Side-chain substitutions in a minibinder against a Bacteroidales aspartic protease

The target is a clan AA aspartic protease from Bacteroidales, and the sequence shown may be one domain of the protein.

Target sequence: MGMTKSVKFKIVDFSEDGYHWLIECHLNGNGFYLVLDTGASRTVIDKNILGDIELEQHPNSLVLGFNSQTDSVSTATLKSFYIGNVEINNFQVAVSDLSFLSSSYYEISGVKIGGVLGCDFLMNYVTSINIKRQRINFKNIGE

The site includes a target strand running from T127 to N130, the helical residues I131, K132 and R133 that follow it, and the strand residues I11, Y19 and W21. Target C119, L122 and M123, which are helical, and the loop residues T38 and V126 complete it.

The starting minibinder has 63 residues: SDLIISVNKNGRLRYEDYVIKELVVFRYEGKNYMAARGQRSDGKWITFLYDLDDNKFVYMKRQ

Backbone model:
């Protein structure tokens, strides 16, 4: 059991905000999309989709991809998290209230945006992106 | 054939030995395109335009 895994993404026009690469995800069985953002160093998830998950506070810490001027950064370690049909275990993400952004994108596109996937995701889980097939190829991290 | 963008150890996108510095998707005359610019470790550049609907390069220049 060592099958290479890949997941689809789609390129969607968000008008004035340009095109975004969307990947369907599930957390605790609840579906939403994440935007692949190669300019973001850290993955950020909207706290409003996390439910009762325990948040961790990191006071005055430098977090990759964030300005050091923040007093704290909230994080969560995701459980029952799926990118497409690929389960991602123990993925620690930054947490922020993105409800205003999620609402705006829903009005435009009809899809629920729950945050962004950054370079931490790419670094840890991804080998390549096939543009023609619109698929993200994962590292062999499990069986 | 397939356009493969690799991911390096720092989570950055790479085409061949060029690190992608700019990448944009846009619509022009009813078709969807991806334009990218990348830089090699020796400072040389690549620029390309890829037709996302027909899955082919429209333009590629290497400096």
């Amino acid at each position: 059991m060592g099958m290479t895994k890949s997941v689809k993404f789609k390129i969607v026009d968000f008008s004035e905000d340009g095109y975004h690469w969307l990947i369907e995800c599930h957390l605790n069985g609840n579906g939403f999309y994440l935007v692949l953002d190669t300019g973001a160093s850290r993955t950020v998830i909207d706290k409003n989709i996390l439910g009762d998950i325990e948040l961790e506070q990191h006071p005055n810490s430098l977090v990759l991809g964030f300005n050091s001027q923040t007093d704290s950064v909230s994080t969560a370690t995701l459980k029952s998290f799926y990118i497409g049909n690929v389960e991602i275990n123990n993925f620690q993400v930054a947490v922020s209230d993105l409800s205003f952004l999620s609402s705006s994108y829903y009005e435009i596109s009809g899809v629920k945006i729950g945050g962004v996937l950054g370079c931490d995701f790419l670094m840890n889980y991804v080998t390549s992106i096939n543009i023609k097939r619109q698929r993200i190829n994962f590292k062999n991290i499990g069986e | 054939s397939d356009l493969i963008i690799s991911v390096n150890k720092n989570g950055r996108l790479r085409y061949e030995d060029y690190v992608i510095k700019e990448l944009v998707v846009f619509r022009y005359e009813g078709k969807n395109y991806m334009a990218a610019r990348g830089q090699r470790s020796d400072g040389k550049w690549i620029t390309f335009l890829y037709d996302l609907d027909d899955n082919k390069f429209v333009y590629m220049k290497r400096q």

All structures and effects on binding here are computed rather than measured, with each outcome reflecting how a model that predicts structures scores the interface. Every design is made from, and compared with, the best one so far, called the reference. Substitutions are always in the binder.

Design 1. How do K9R, in a loop, and L23E, in strand 3, affect the starting design?

Prediction: The pair is far inferior by the score. In the reference, binder K9 only grazes target M123, while binder L23 packs against target W21. The variant cannot be placed reliably. A carboxylate probably makes a poor partner for the tryptophan ring, but the two substitutions are not separated.

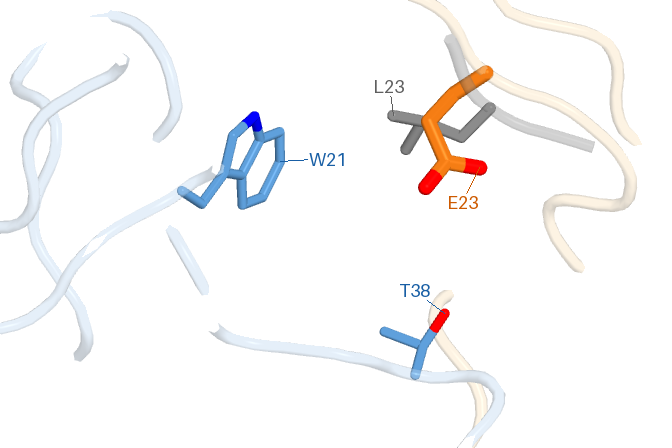
L23E beside target W21 and T38, with the old side chain gray, the new one orange and target residues blue. In every panel, a dashed line is a polar contact in that particular model; some don't hold up in repeat predictions, and the text doesn't count them.

Design 2. What follows from combining I5Y in strand 1 with G11M in strand 2?

Prediction: Together they are predicted to destabilize the complex greatly. Binder I5 makes a backbone hydrogen bond with target I129 and rests against target I131, and binder G11 lies just within reach of target C119, L122 and M123. No dependable arrangement emerges for the variant. Both substitutions add bulk, so either could crowd the interface.

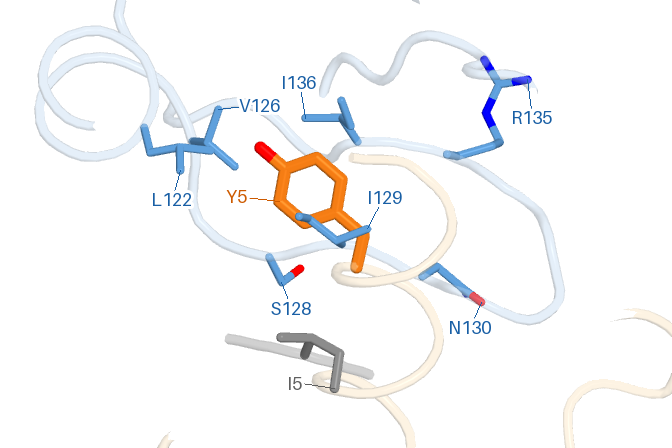
I5Y, overlaid on the reference pose, near target L122, V126, S128, I129 and N130.

Design 3. How does I5L fare in strand 1?

Prediction: It is superior by the score and becomes the reference. Leucine keeps the backbone bond to target I129 and the packing against target I131. Elsewhere, binder L13 gains contact with target I129, and binder V25 loses contact with target W21. Leucine is as large as isoleucine but branches farther from the backbone, which may let this hydrophobic patch settle more comfortably.

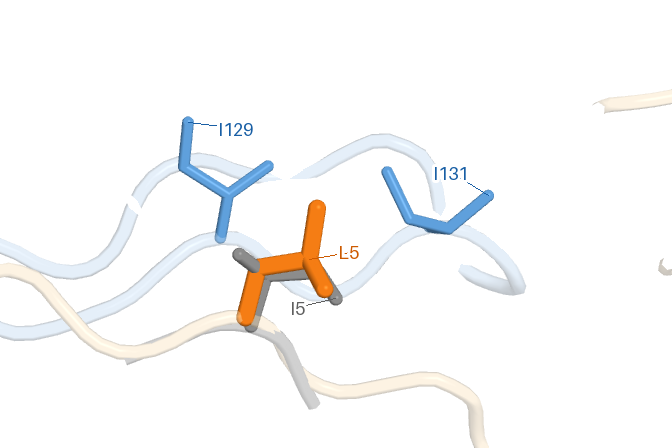
I5L with target I129 and I131.

Design 4. What does V7R do farther along the same strand?

Prediction: A large destabilization is predicted. Binder V7 nestles against target L122, V126 and T127 and shares a backbone hydrogen bond with the last of these. With arginine, the binder's position is uncertain. A long, charged side chain probably fits badly in this mostly nonpolar space and may disturb the strand pairing.

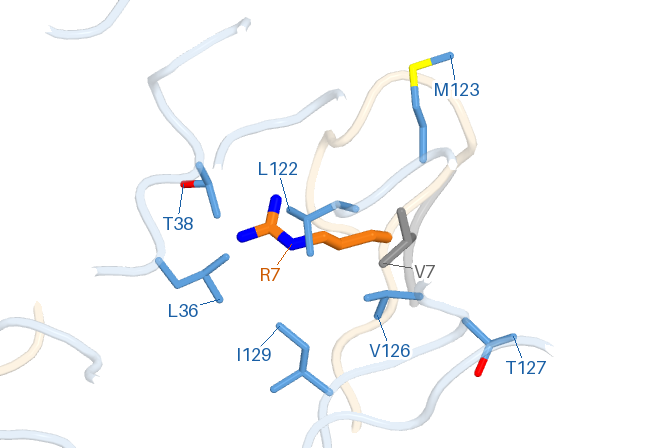
V7R, superimposed on the reference pose, among target residues including L122, V126 and T127.

Design 5. Does R12H, in strand 2, alter the result?

Prediction: The score is about the same, and the reference stays. Binder R12 donates a hydrogen bond to the backbone of target T38 and lies against target C119, whereas histidine only brushes that cysteine. The arginine's contacts therefore seem to add little overall.

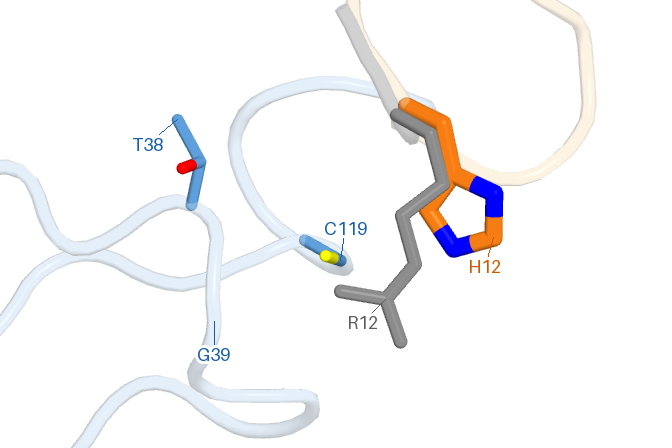
R12H near target T38, G39 and C119.

Design 6. What is the effect of V25L in strand 3?

Prediction: This design is inferior by the score. Binder V25 packs against target I11 and Y19, and leucine reaches target W21 as well. Binder L13 gains packing with target W21 and binder R27 with target Y19, but binder M34 loses its contact with the tryptophan. The larger side chain may displace its neighbors from a more favorable arrangement, despite the added contacts.

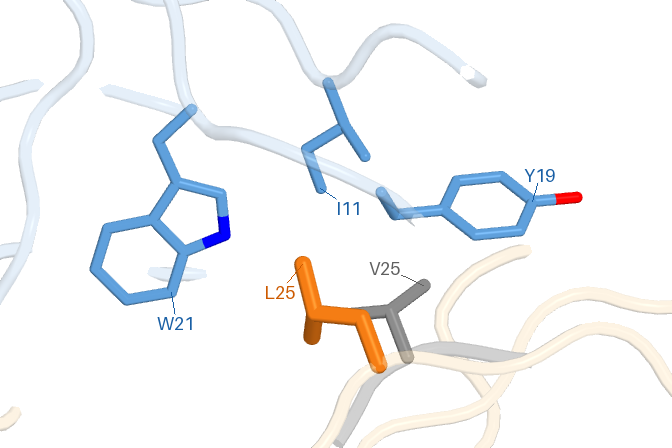
V25L with target I11, Y19 and W21.

Design 7. How does N55H, in strand 6, compare with the reference?

Prediction: It is predicted to stabilize the complex, and is carried forward with I5L. Both asparagine and histidine lie against target K132. Meanwhile, binder D2 loses its hydrogen bond to target N130 and its packing with target K132. The ring may offer the lysine a broader surface, but the contacts do not clearly explain the gain.

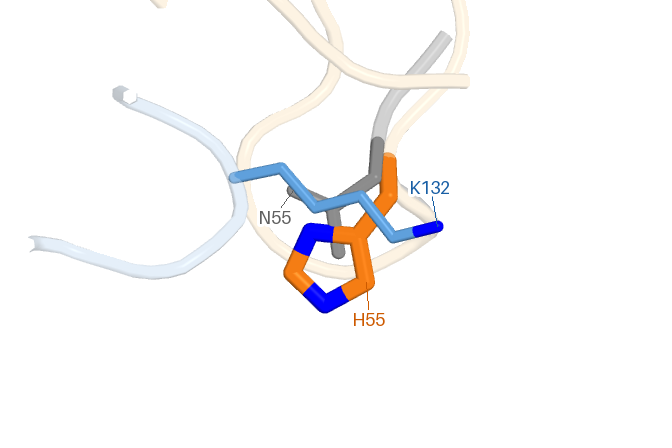
N55H beside target K132.

Design 8. What happens with L3Q, in the loop before strand 1?

Prediction: By the score, the variant is far inferior. Binder L3 engages target I131 through both a backbone hydrogen bond and packing, and the glutamine variant has no trustworthy placement. Glutamine could make the same backbone bond, so the likelier problem is its polar amide beside a hydrophobic isoleucine.

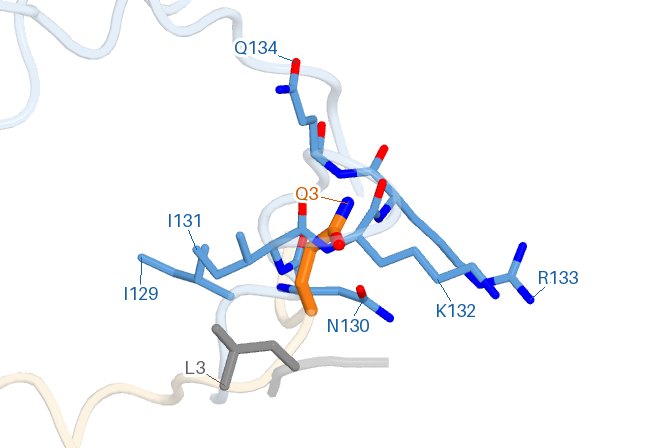
L3Q, laid onto the reference pose, near target I129, N130, I131 and K132.

Design 9. What comes of making N32V and M34L together in strand 4?

Prediction: The combination is superior by the score, and both substitutions join I5L and N55H in the reference. Binder N32 forms a hydrogen bond with target Y19, and valine replaces this with packing. At binder position 34, leucine contacts target W21 and I131 just as methionine does. Valine suits strands and can cover an aromatic ring, which may help, although this design alone cannot assign the credit.

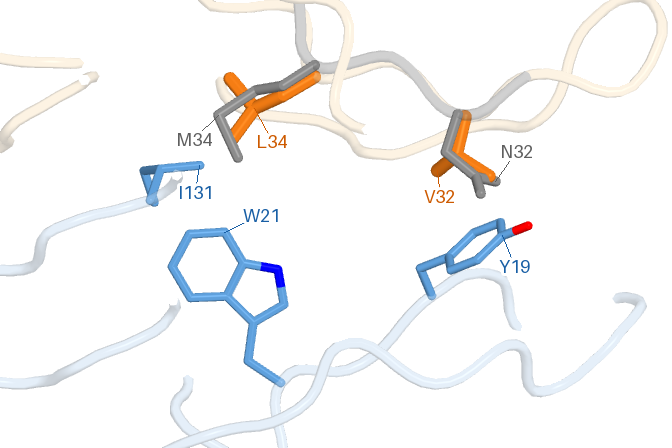
N32V and M34L with target Y19, W21 and I131.

Design 10. How does R27K in strand 3 fare alongside the reversal H55N in strand 6?

Prediction: The pair is roughly level with the reference, which is kept. Binder R27 donates a hydrogen bond to target Y19, while lysine packs against it instead. Binder position 55 still touches target K132. Binder D2 regains its contacts with target N130 and K132 and forms a salt bridge with target R133. The two effects may both be small, or they may offset each other.

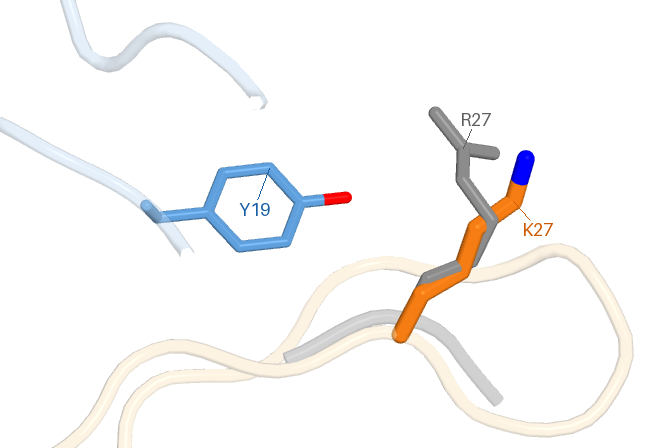
R27K beside target Y19.

Design 11. What does L3H do in the binder's opening loop?

Prediction: It is predicted to destabilize the complex severely. Leucine packs against target I131 and pairs with its backbone, but the histidine variant is modelled too uncertainly to assign contacts. As with glutamine, a more polar side chain seems unable to stand in for leucine on this nonpolar surface.

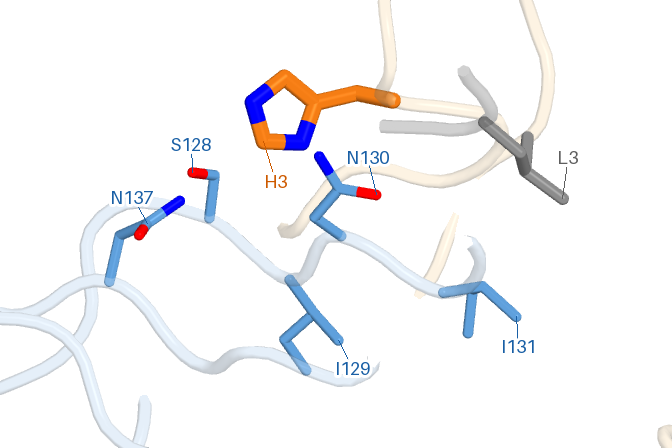
L3H near target S128, I129, N130 and I131.

Design 12. Where does R27V, in strand 3, stand against the reference?

Prediction: It is inferior by the score. The arginine's hydrogen bond to target Y19 disappears, and valine hardly reaches the ring. A short, nonpolar side chain may suit this position less well, though the comparison does not establish that the missing bond is the cause.

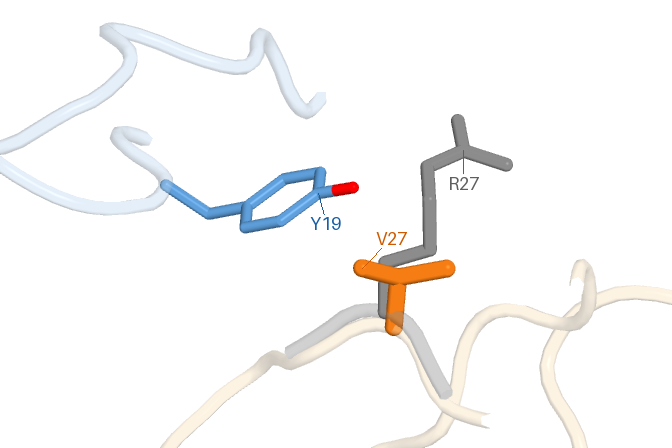
R27V next to target Y19.

Design 13. What happens when L34M restores methionine in strand 4?

Prediction: Predicted stability is essentially unchanged, and the reference keeps leucine. Either hydrophobic side chain packs against target W21 and I131. Because this variant retains binder V32, it suggests that N32V supplies most of the gain in design 9.

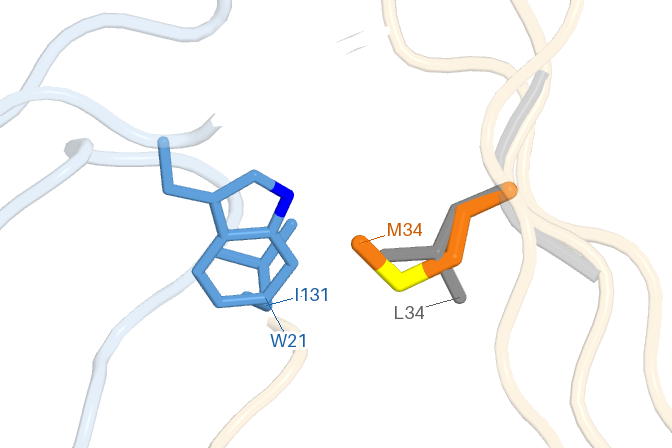
L34M with target W21 and I131.

Design 14. What is the effect of reversing a charge in strand 3 with R27E?

Prediction: The design scores about level and is not adopted. Glutamate gives up the hydrogen bond to target Y19 and only skims that residue, while binder L52 gains packing with target I11. Neither the bond nor the positive charge appears essential. Valine's poorer result may instead reflect its branching or lack of polarity.

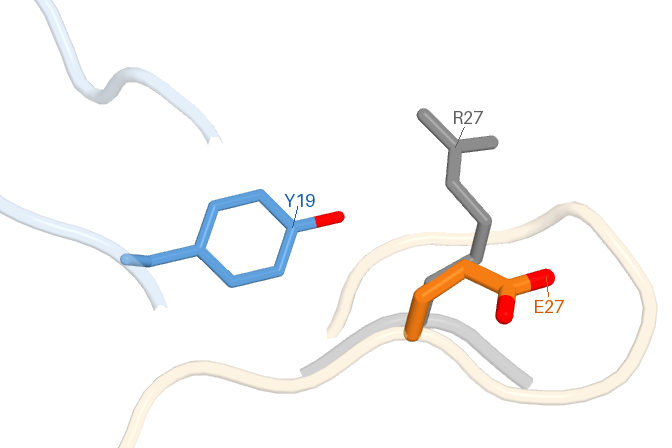
R27E beside target Y19.

Design 15. How does R27K behave on its own?

Prediction: It makes no appreciable difference to the score, so arginine stays. Lysine again trades the hydrogen bond with target Y19 for packing, consistent with a position that accepts flexible, charged side chains. Since design 10 is also level, binder H55 seems to offer little advantage over asparagine in this later background.

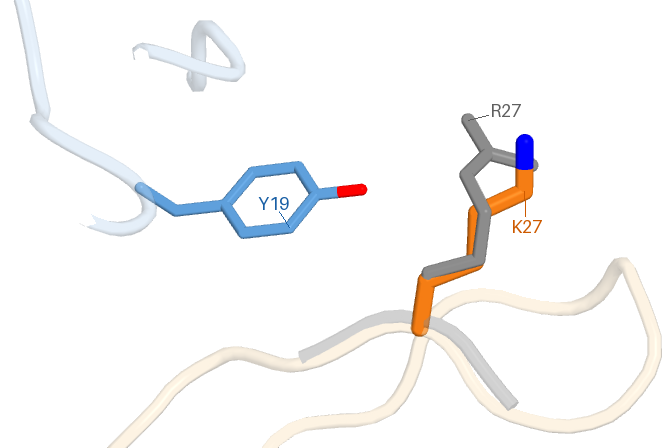
R27K shown with target Y19.

Design 16. What results from V25T in strand 3?

Prediction: The variant is comparable by the score, and the reference is unchanged. Valine packs against target I11 and Y19. Threonine keeps the tyrosine contact and adds a hydrogen bond to target W21, while binder L52 takes up contact with target I11. Threonine has nearly the shape of valine, so, taken with V25L, this suggests that size and shape matter more here than polarity.

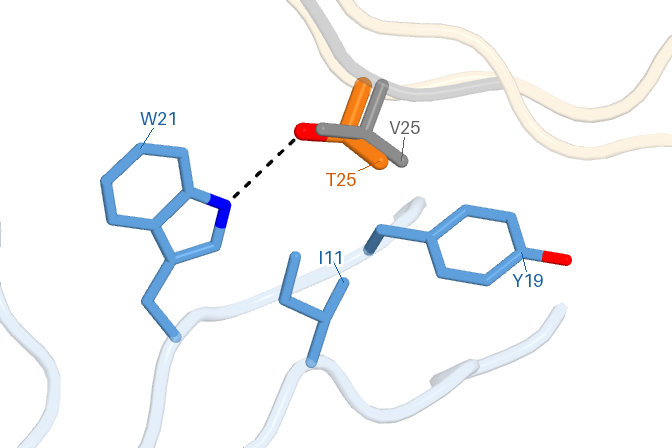
V25T among target I11, Y19 and W21.

Design 17. How do L3M in the opening loop and G11K in strand 2 act together?

Prediction: They are far inferior to the reference by the score. Methionine preserves leucine's backbone bond and packing with target I131. Lysine presses against target C119 and M123, which glycine scarcely meets. Binder D2 also gains a hydrogen bond and packing with target N130 and a salt bridge with target R133. Both designs that replace binder G11 fare badly, hinting at limited room there, but each carries another substitution that could be responsible.

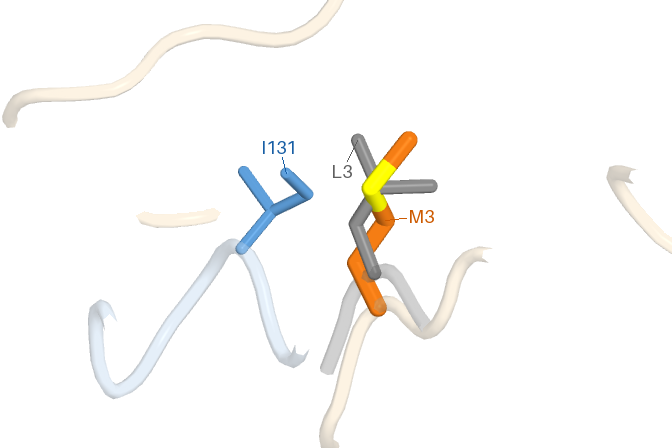
L3M beside target I131.

Design 18. What does D2Y do near the binder's N terminus?

Prediction: It is predicted to destabilize the complex substantially. In the reference, binder D2 sits in a loop and makes only glancing contact with target N130, K132 and R133. Tyrosine packs against target K132 and forms a hydrogen bond with it, and binder I4 gains contact with target N130. These contacts do not explain the decline. One possibility is that aspartate's negative charge complements the nearby lysine and arginine even without close contact.

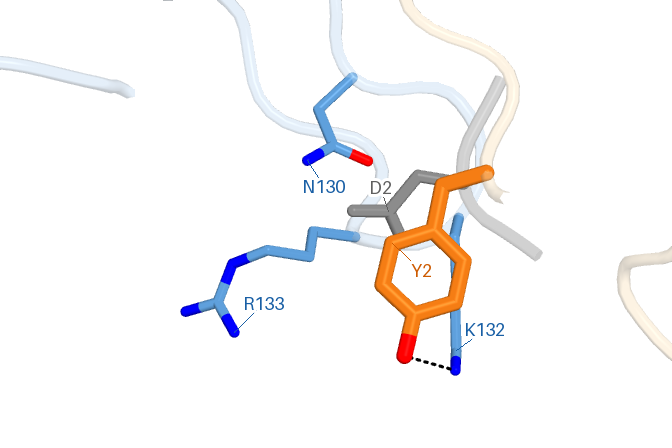
D2Y near target N130, K132 and R133.

The best design overall is design 9, which carries I5L, N32V, M34L and N55H. It is far superior to the start by the score, and its interface is predicted with confidence.

Final sequence: SDLILSVNKNGRLRYEDYVIKELVVFRYEGKVYLAARGQRSDGKWITFLYDLDDHKFVYMKRQ

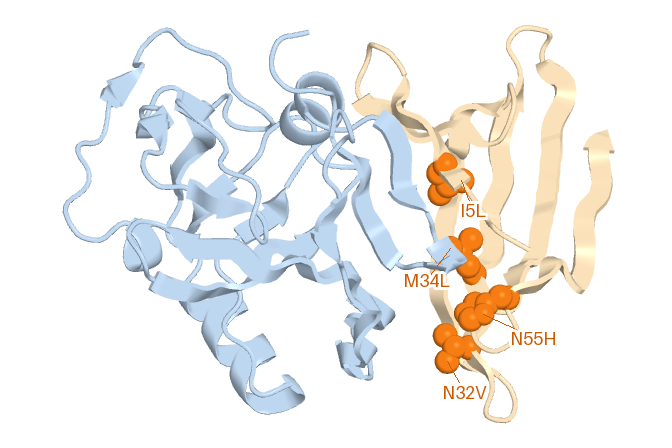
The whole final complex, with the target pale blue, the binder pale orange and the side chains that differ from the start as orange spheres.

The predictions favor a binder that pairs its backbone with the target and surrounds that pairing with hydrophobic side chains. Binder L3, L5 and V7 form backbone hydrogen bonds with target I131, I129 and T127, respectively. Leucine is preferred to glutamine or histidine at position 3 and to isoleucine at 5, and valine is strongly preferred to arginine at 7. Binder L13 and Y50 add packing nearby, although neither is varied.

Around target I11, Y19 and W21, the predictions favor compact valine or threonine at binder position 25, valine at 32, and leucine or methionine at 34, with binder L23 resting against the tryptophan. Binder position 27 accepts arginine, lysine or glutamate, and position 12 accepts arginine or histidine. Histidine at binder position 55, against target K132, helps in one background but appears dispensable in another.

The predictions argue against polar replacements for binder L3, arginine at 7, leucine at 25, valine at 27 and tyrosine in place of D2. They also favor keeping binder G11 small and L23 nonpolar and avoiding tyrosine at 5, although that evidence comes only from paired substitutions.